Student: The target is the bacterial cytochrome c biogenesis protein CcdA.

Target sequence: MKDAIIVFVTTASKKEAQNIAKILLQEKLAACAQILPQMESFYMWQGKIQRDKEFLMLIKSRKKLFLKLEKTIQKHHAYETPQIVALPFAKASDSYLKWMTSCLASK

Starting antibody Fv: VH: QVQLVQSGAEVKKPGASVKVSCKASGYTSTDFSIHWVRQAPGQGLEWMGTIKFRVGITNYAQKFQGRVSMTRDTSTSTVYMELSSLRYEDTAVYYCARYRRRPHGPFGSGGGFDFAYWGQGTLVTVSS VL: QSVLTQPASVSGSPGQSITISCTGTSSDIVDFDFLSWYQQHPGKAPKLMIYEVSKRASGVSSRFSGSKSGNTASLTISGLQAEDEADYYCFSYIFGNTSVFGGGTKLTVL

A model of the two together, with the target as the first chain:
């Protein structure tokens, strides 16, 4: 596997993140989905600093599945424009990449 | 100001279809969702489904799967809800509603799951 | 059966406090962190009163408050007034980008 990616997804709800994780695993669109503890998001809105509590997902997948993975996440995500951002693996152990291949859909 | 303006009342026969419109105005972004909620006479609120306006992705309540279709026209900022195979029990006021908009942040459109904006309602009467 | 259960009716006298409950039938489905409450007078569209469990919507009296414990959310109205007589609905996001209303509670001011 030479097209492995890690995908970052932000949700407002832990239960939404858990549901997305389960669906991605069931459809073999992710080898692993990790949900980090609640985080704080700071941003400006109407001239005021906002503070939200959100959750970050780390999803291990591959580039050729990204479009289907993104569509599936969007289907089950309440945000109109959710963060769905992929970074390529720079390096990974051969055994880890073999395991990912065994978990992911062929096409 | 954000406004949701719905089409007028309709009278339909059993077995027909109805298509209700909801025009969003006072809002230039396409980054919103419209939800449909109905209320039969003397009954509670019933969530029917939602459509993400920009991408056209829909989610329907299981009860309405196969009978409801939600679409949008991006050029007119209008959403449509079509309910087919109408029954007497479909007599209701049909509302469009929208979540309170949160800012478009670096992690996507943050937002509550709460309806701050409602259309005026459209009465659909199913009778012979 | 509704995923969110509310009592069919509650009543109180002017000046009293009353509480309306909203109980989830399964904790695995409903995210009570995003539960909201709506007031509806006859012939009118619903009005958002409380969002994210306990935050008051703009222009809503401080007599209205929200809380949760476990799978139960509560709307409390203190200093009950005649105009508080209405139907009240809880609402929550559920998995699969779907949502549900509670069955509604009719508040009568005696």
């Amino acid at each position: 596997m030479k097209d492995a990616i890690i995908v970052f997804v932000t949700t407002a709800s832990k239960k939404e993140a858990q549901n997305i994780a389960k669906i991605l695993l069931q459809e073999k669109l992710a080898a692993c989905a990790q949900i980090l503890p609640q985080m704080e998001s700071f941003y400006m809105w109407q001239g005021k600093i906002q503070r939200d509590k959100e959750f970050l997902m780390l999803i291990k997948s591959r580039k050729k599945l990204f479009l289907k993975l993104e569509k599936t996440i969007q289907k089950h995500h309440a945000y109109e424009t959710p963060q769905i951002v992929a970074l390529p693996f720079a390096k990974a152990s051969d055994s880890y990449l073999k395991w990912m291949t065994s978990c992911l859909a062929s096409k | 100001q954000v406004q949701l303006v719905q089409s007028g009342a309709e009278v339909k026969k059993p077995g027909a279809s109805v298509k209700v419109s909801c025009k969003a105005s006072g809002y230039t972004s396409t980054d919103f969702s419209i939800h449909w909620v109905r209320q039969a006479p003397g009954q509670g609120l019933e969530w029917m489904g939602t459509i993400k306006f920009r991408v056209g992705i829909t989610n329907y309540a299981q009860k309405f799967q196969g009978r409801v279709s939600m679409t949008r026209d991006t050029s007119t900022s209008t959403v449509y809800m079509e309910l087919s195979s109408l029954r007497y029990e479909d007599t209701a006021v049909y509302y469009c509603a929208r979540y309170r908009r949160r800012p478009h942040g670096p992690f996507g459109s943050g937002g509550g799951f709460d309806f701050a904006y409602w259309g005026q309602g459209t009465l659909v009467t199913v009778s012979s | 059966q509704s995923v969110l259960t509310q009592p069919a009716s509650v009543s109180g006298s002017p000046g009293q406090s009353i509480t309306i409950s909203c109980t989830g039938t399964s904790s695995d489905i409903v995210d009570f962190d995003f539960l909201s409450w709506y007031q509806q007078h006859p012939g009118k569209a619903p009005k958002l009163m409380i969002y994210e469990v306990s935050k008051r919507a703009s222009g809503v009296s401080s007599r209205f408050s929200g809380s949760k414990s476990g799978n139960t959310a509560s709307l409390t109205i203190s200093g009950l007034q005649a105009e508080d007589e209405a139907d009240y609905y809880c609402f929550s996001y559920i998995f699969g980008n779907t949502s549900v209303f509670g069955g509604g509670t009719k508040l009568t001011v005696l």

Tutor: Every structure and binding outcome here is a model's prediction, not a measurement.

Student: Numbering each chain sequentially, the first variant has heavy H104G and light S27E. Heavy H104 has no stable contact, and the light S27 backbone hydrogen-bonds to target K15. True or false: these changes strengthen binding.

Tutor: False; predicted binding gets weaker, so the starting design remains the parent. Light E27 keeps the backbone bond, and heavy G104 only grazes target Y43 and W45. The contacts don't explain the decline, though glycine may loosen the loop.

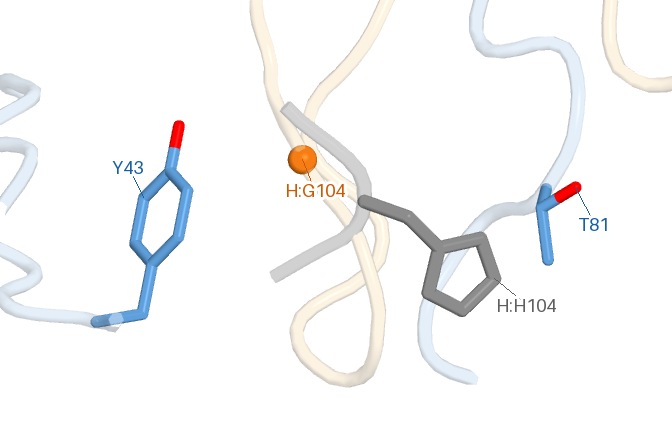
Heavy H104G near target Y43 and T81, with the old side chain gray, the new residue orange and target residues blue. Each close-up shows one of several predicted models, with close polar atoms joined by dashes; the discussion ignores those that don't recur across predictions.

Student: Heavy G108 skims target Y79, T81, P82 and Q83, while light N97 rests against target H76, H77 and A78. What is the expected outcome of heavy G108V with light N97K?

Tutor: Probably diminished binding. Light K97 finds no lasting partner, heavy V108 adds little contact, and heavy F107 loses its backbone bond to target Q83. Either the long lysine or the branched valine could be a poor fit.

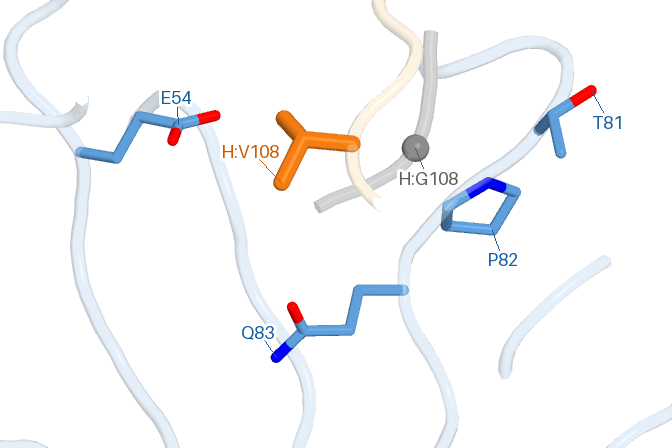
Heavy G108V with target E54, T81, P82 and Q83.

Student: Heavy R54 hydrogen-bonds to target T81, heavy R102 forms a salt bridge with target D52, and heavy P103 lies against target Y43 and W45. Suppose heavy R54N, R102P and P103R are introduced. What happens?

Tutor: Probably little change in predicted binding, so the parent stays. Heavy N54 bonds to target T81 and the E80 backbone. Heavy P102 hardly engages, but heavy R103 meets target D52 and Y79, so the relocated arginine may offset the lost bridge.

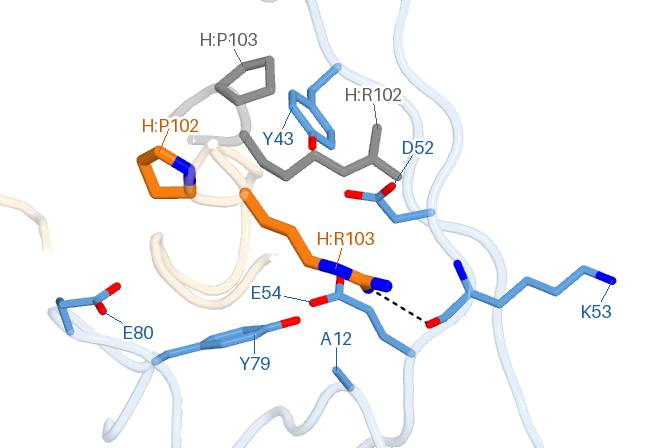
Heavy P103R and R102P near target Y43, D52, Y79 and E80, with the old binder overlaid on the new pose.

Student: Next come heavy G108T and light F95L. The glycine only brushes the target loop around T81, and the phenylalanine contacts target N19. True or false: this pair strengthens binding.

Tutor: True, predicted binding improves, and this becomes the parent. Light L95 fits against both K15 and N19 on a target helix, while heavy T108 lightly touches target E54 and Y79. Leucine may suit that helix better than a rigid ring, but neither change is tested alone.

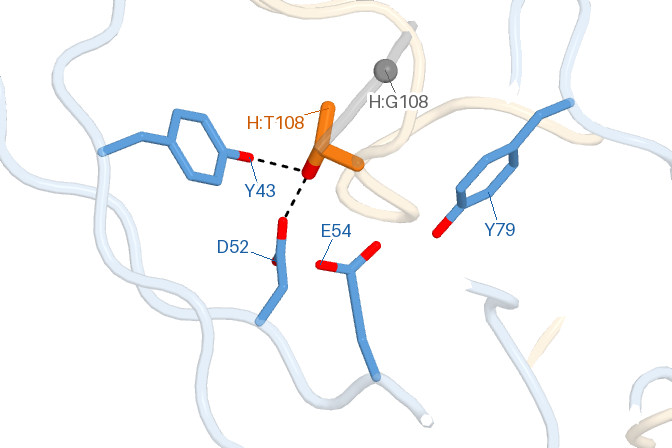
Heavy G108T near target Y43, D52, E54 and Y79, with the old binder overlaid on the new pose.

Student: Heavy Y99 just reaches target E80, and light G96 grazes target N19, K75 and H76. What is expected from heavy Y99R with light G96S?

Tutor: Probably unchanged binding, so the parent stays. Heavy R99 forms a salt bridge with target E80 and bonds to the target A78 backbone, while light S96 hydrogen-bonds to target N19 and H76. Losses elsewhere, including heavy F113 against target Y79, may cancel those gains.

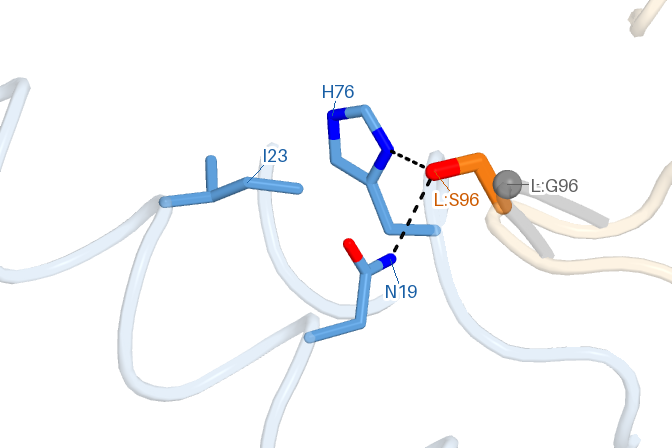
Light G96S with target N19, I23 and H76.

Student: Suppose heavy Y99R comes with heavy H104W and P106A instead. The tyrosine brushes target E80, the histidine brushes target Y43, and the proline has no regular partner. What happens to binding?

Tutor: It is predicted to improve, and all three changes carry forward. Heavy R99 again engages target E80 and A78, heavy W104 lies against target A12, D52, E54 and Y79, and heavy A106 has no stable contact. The broad tryptophan ring plausibly fills space that histidine leaves open, though its contribution isn't isolated.

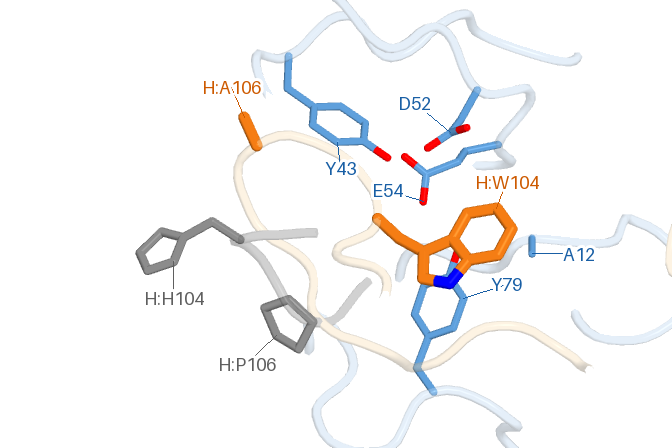
Heavy H104W and P106A near target A12, D52, E54 and Y79, with the old binder overlaid on the new pose.

Student: Light Y93 touches target A78 and hydrogen-bonds to its backbone, while light G96 still skims target N19, K75 and H76. True or false: light Y93L with light G96S strengthens binding.

Tutor: True, modelled binding improves, making this the parent. Light L93 keeps the nonpolar contact with target A78, and light S96 bonds to target N19 and H76. The backbones of heavy G105 and A106 also gain bonds to target E54. Since the earlier variant with this serine shows no gain, the benefit may depend on the leucine or the altered heavy loop.

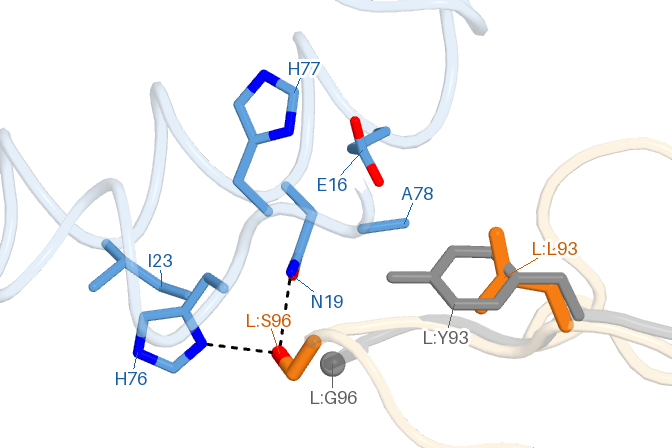
Light G96S and Y93L with target E16, N19, H76 and A78.

Student: Heavy F32 grazes target E80, and heavy R99 holds target E80 and the A78 backbone. What is the expected outcome of heavy F32Y with heavy R99P?

Tutor: Probably greatly diminished binding. Heavy Y32 remains marginal, while heavy P99 loses the arginine's contacts. Proline is the likelier cause, since it cannot pair with a carboxylate and constrains the backbone. Heavy G105 also loses its bond to target E54.

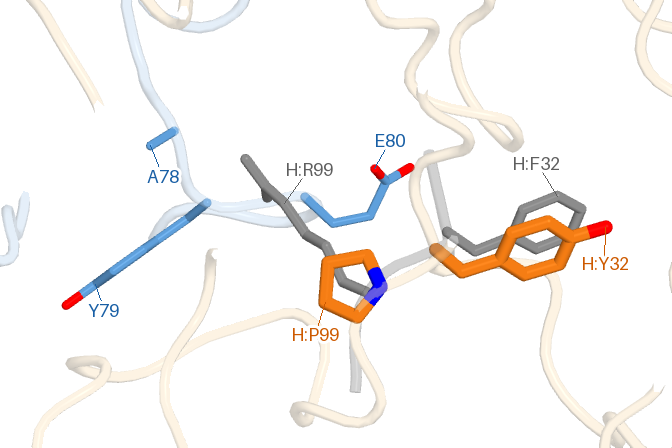
Heavy R99P and F32Y with target A78, Y79 and E80.

Student: The backbones of heavy G105 and G111 bond to target E54 and E80, respectively. Suppose heavy G105D and G111K are introduced. What happens?

Tutor: Predicted binding weakens. Both bonds disappear, although heavy K111 reaches target A12 and the K53 backbone. These positions may need glycine's flexibility, and aspartate may be unwelcome near the acidic target E54.

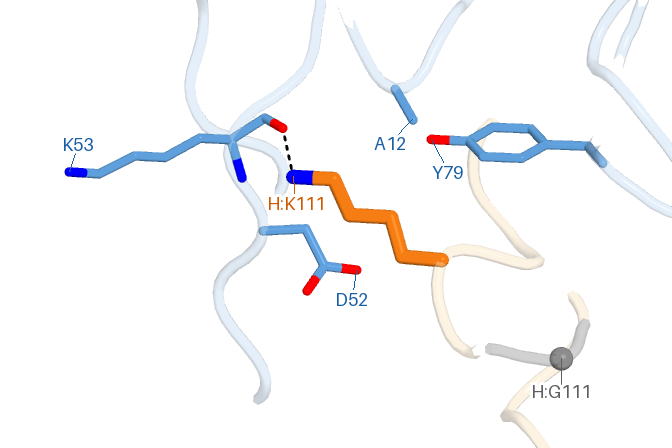
Heavy G111K near target A12, D52, K53 and Y79, with the old binder overlaid on the new pose.

Student: Heavy S33 bonds to target E80 through both backbone and side chain. Heavy A106 touches target T10 and makes a backbone bond to target E54. True or false: heavy S33Y with heavy A106N strengthens binding.

Tutor: False; computed binding gets much weaker. The pose shifts, heavy Y33 engages target A78 in place of E80, and heavy N106 merely brushes target Y43 and M44. Larger side chains may not fit where the small ones sit.

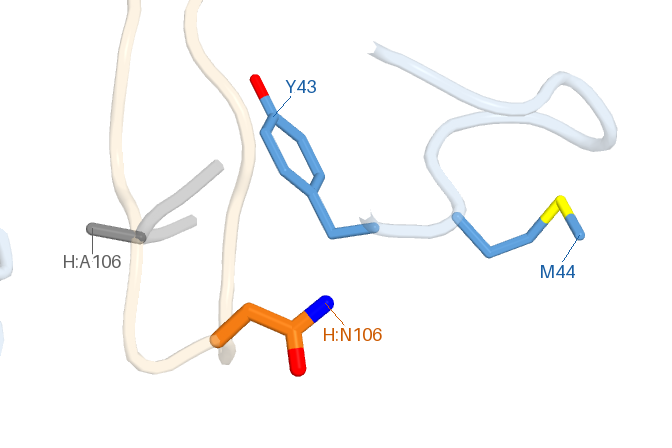
Heavy A106N near target Y43 and M44, with the old binder overlaid on the new pose.

Student: Heavy S33 grips target E80, heavy N59 bonds to the target K15-distal residue K75 through that lysine's backbone, and the light I29 backbone bonds to target K15. What is expected from heavy S33L, heavy N59R and light I29T?

Tutor: Probably far weaker binding. Heavy L33 touches target E80 without hydrogen bonding, heavy R59 puts positive charge beside target K75, and light T29 loses steady contact. Lost bonds and charge repulsion could both contribute.

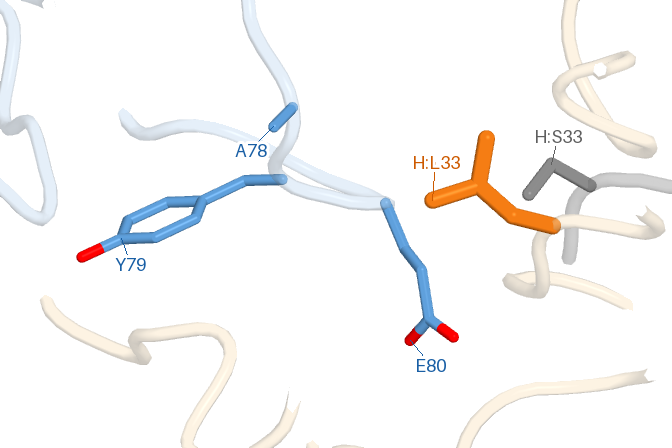
Heavy S33L with target A78, Y79 and E80.

Student: Heavy T108 rests on target Y43, and heavy G111 has its backbone bond to target E80. Suppose the variant carries heavy T108I and G111H. What happens to binding?

Tutor: It is expected to weaken. In a shifted pose, heavy I108 meets target T81 and heavy H111 meets target D52, while heavy R102 switches its salt bridge from target D52 to E80. Added bulk may rearrange the loop, consistent with the other replacement of heavy G111.

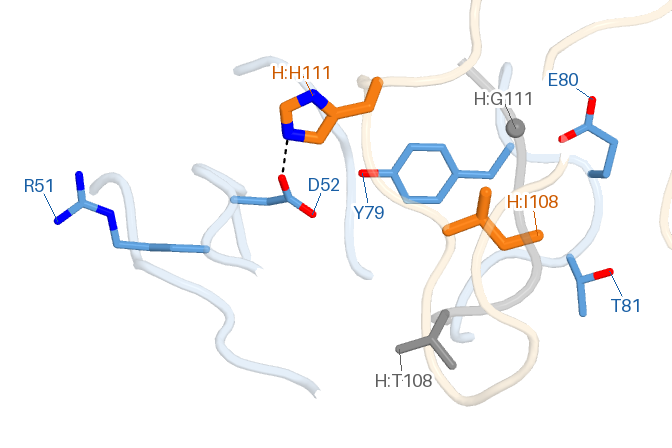
Heavy T108I and G111H near target D52, E80 and T81, with the old binder overlaid on the new pose.

Student: Now take heavy S33I, light L93D and light N97S. The serine bonds to target E80, the leucine contacts target A78, and the asparagine contacts target H77 and A78. True or false: these strengthen binding.

Tutor: False; predicted binding falls sharply. The pose moves, heavy I33 makes no hydrogen bond to target E80, and light D93 scarcely reaches target A78, though light S97 bonds to target H76. Every variant replacing heavy S33 fares badly, suggesting its small hydroxyl side chain matters, but each includes other changes.

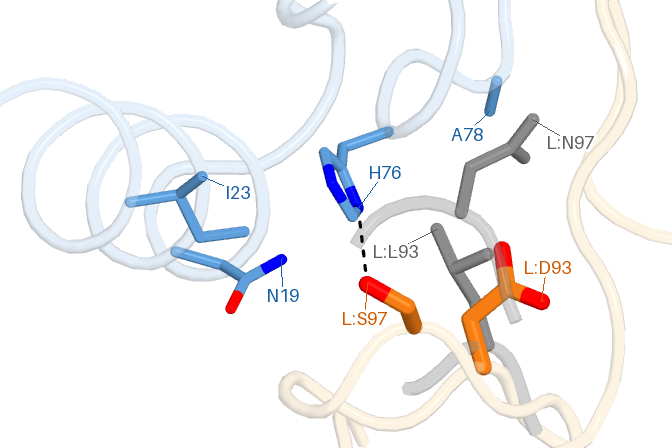
Light N97S and L93D near target N19, I23, H76 and A78, with the old binder overlaid on the new pose.

Student: Heavy D31 hydrogen-bonds to target T81, and heavy R102 pairs with target D52. What is the expected outcome of heavy D31M with heavy R102L?

Tutor: Probably much diminished binding. Both polar contacts vanish and the pose shifts, with heavy L102 settling against target W45. The earlier variant lacking heavy R102 holds level, perhaps because it keeps heavy D31 and supplies a neighboring arginine.

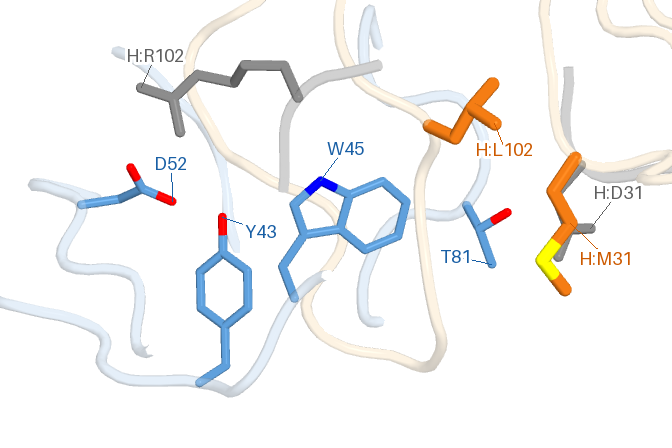
Heavy D31M and R102L with target Y43, W45, D52 and T81.

Student: Heavy R99 engages target E80 and A78, and light F34 sits against target A12. Suppose heavy R99K and light F34I are introduced. What happens?

Tutor: Modelled binding weakens greatly. Both new residues barely reach those partners. Lysine keeps the charge but may lack arginine's reach and hydrogen-bonding geometry, and isoleucine may leave a gap where the ring sits.

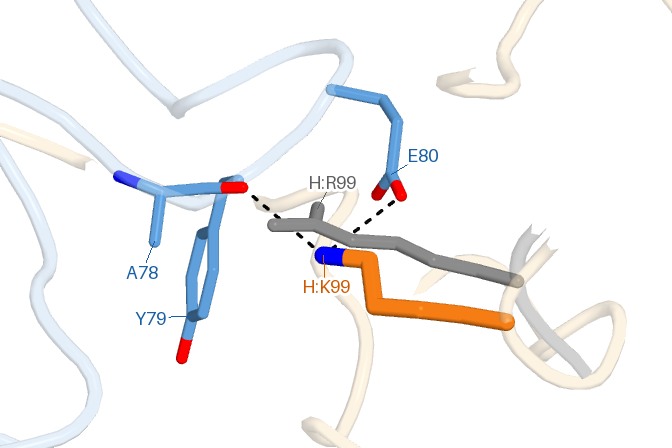
Heavy R99K with target A78, Y79 and E80.

Student: Which design comes out best overall?

Tutor: The one with heavy Y99R, H104W, P106A and G108T, plus light Y93L, F95L and G96S. It is predicted to bind far better than the start, and its interface is modelled with confidence.

Final sequence: VH: QVQLVQSGAEVKKPGASVKVSCKASGYTSTDFSIHWVRQAPGQGLEWMGTIKFRVGITNYAQKFQGRVSMTRDTSTSTVYMELSSLRYEDTAVYYCARRRRRPWGAFTSGGGFDFAYWGQGTLVTVSS VL: QSVLTQPASVSGSPGQSITISCTGTSSDIVDFDFLSWYQQHPGKAPKLMIYEVSKRASGVSSRFSGSKSGNTASLTISGLQAEDEADYYCFSLILSNTSVFGGGTKLTVL

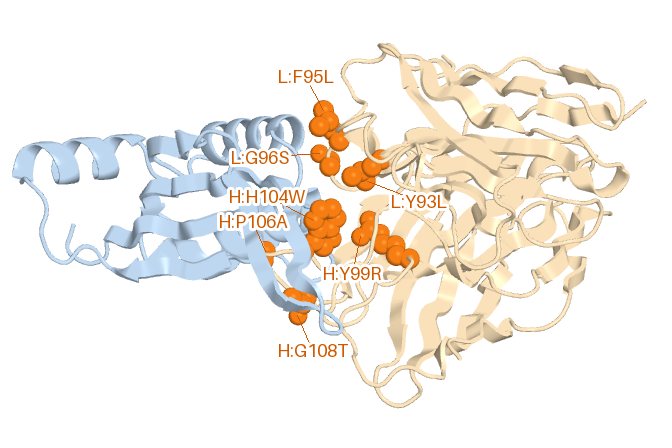
The whole final complex, with the target pale blue, the binder pale orange and side chains that differ from the start as orange spheres.

Student: What does this target want from a binder?

Tutor: The predictions favor polar partners for the target loop from A78 to T81: aspartate at heavy 31, serine at heavy 33 and arginine at heavy 99. Another arginine, at heavy 102, pairs with target D52.

For packing, they favor tryptophan at heavy 104 against target A12 and Y79, phenylalanine at light 34, and leucines at light 93 and 95. Serine at light 96 and asparagines at light 97 and heavy 59 suit the surface around target H76. Glycines at heavy 105 and 111 and alanine at heavy 106 appear to let the backbone reach target E54 and E80.

Because the changes come in groups, these preferences are inferences. They argue against bulk at heavy 33 or 111, proline or lysine at heavy 99, aspartate at light 93, and like charges beside target E54 or K75.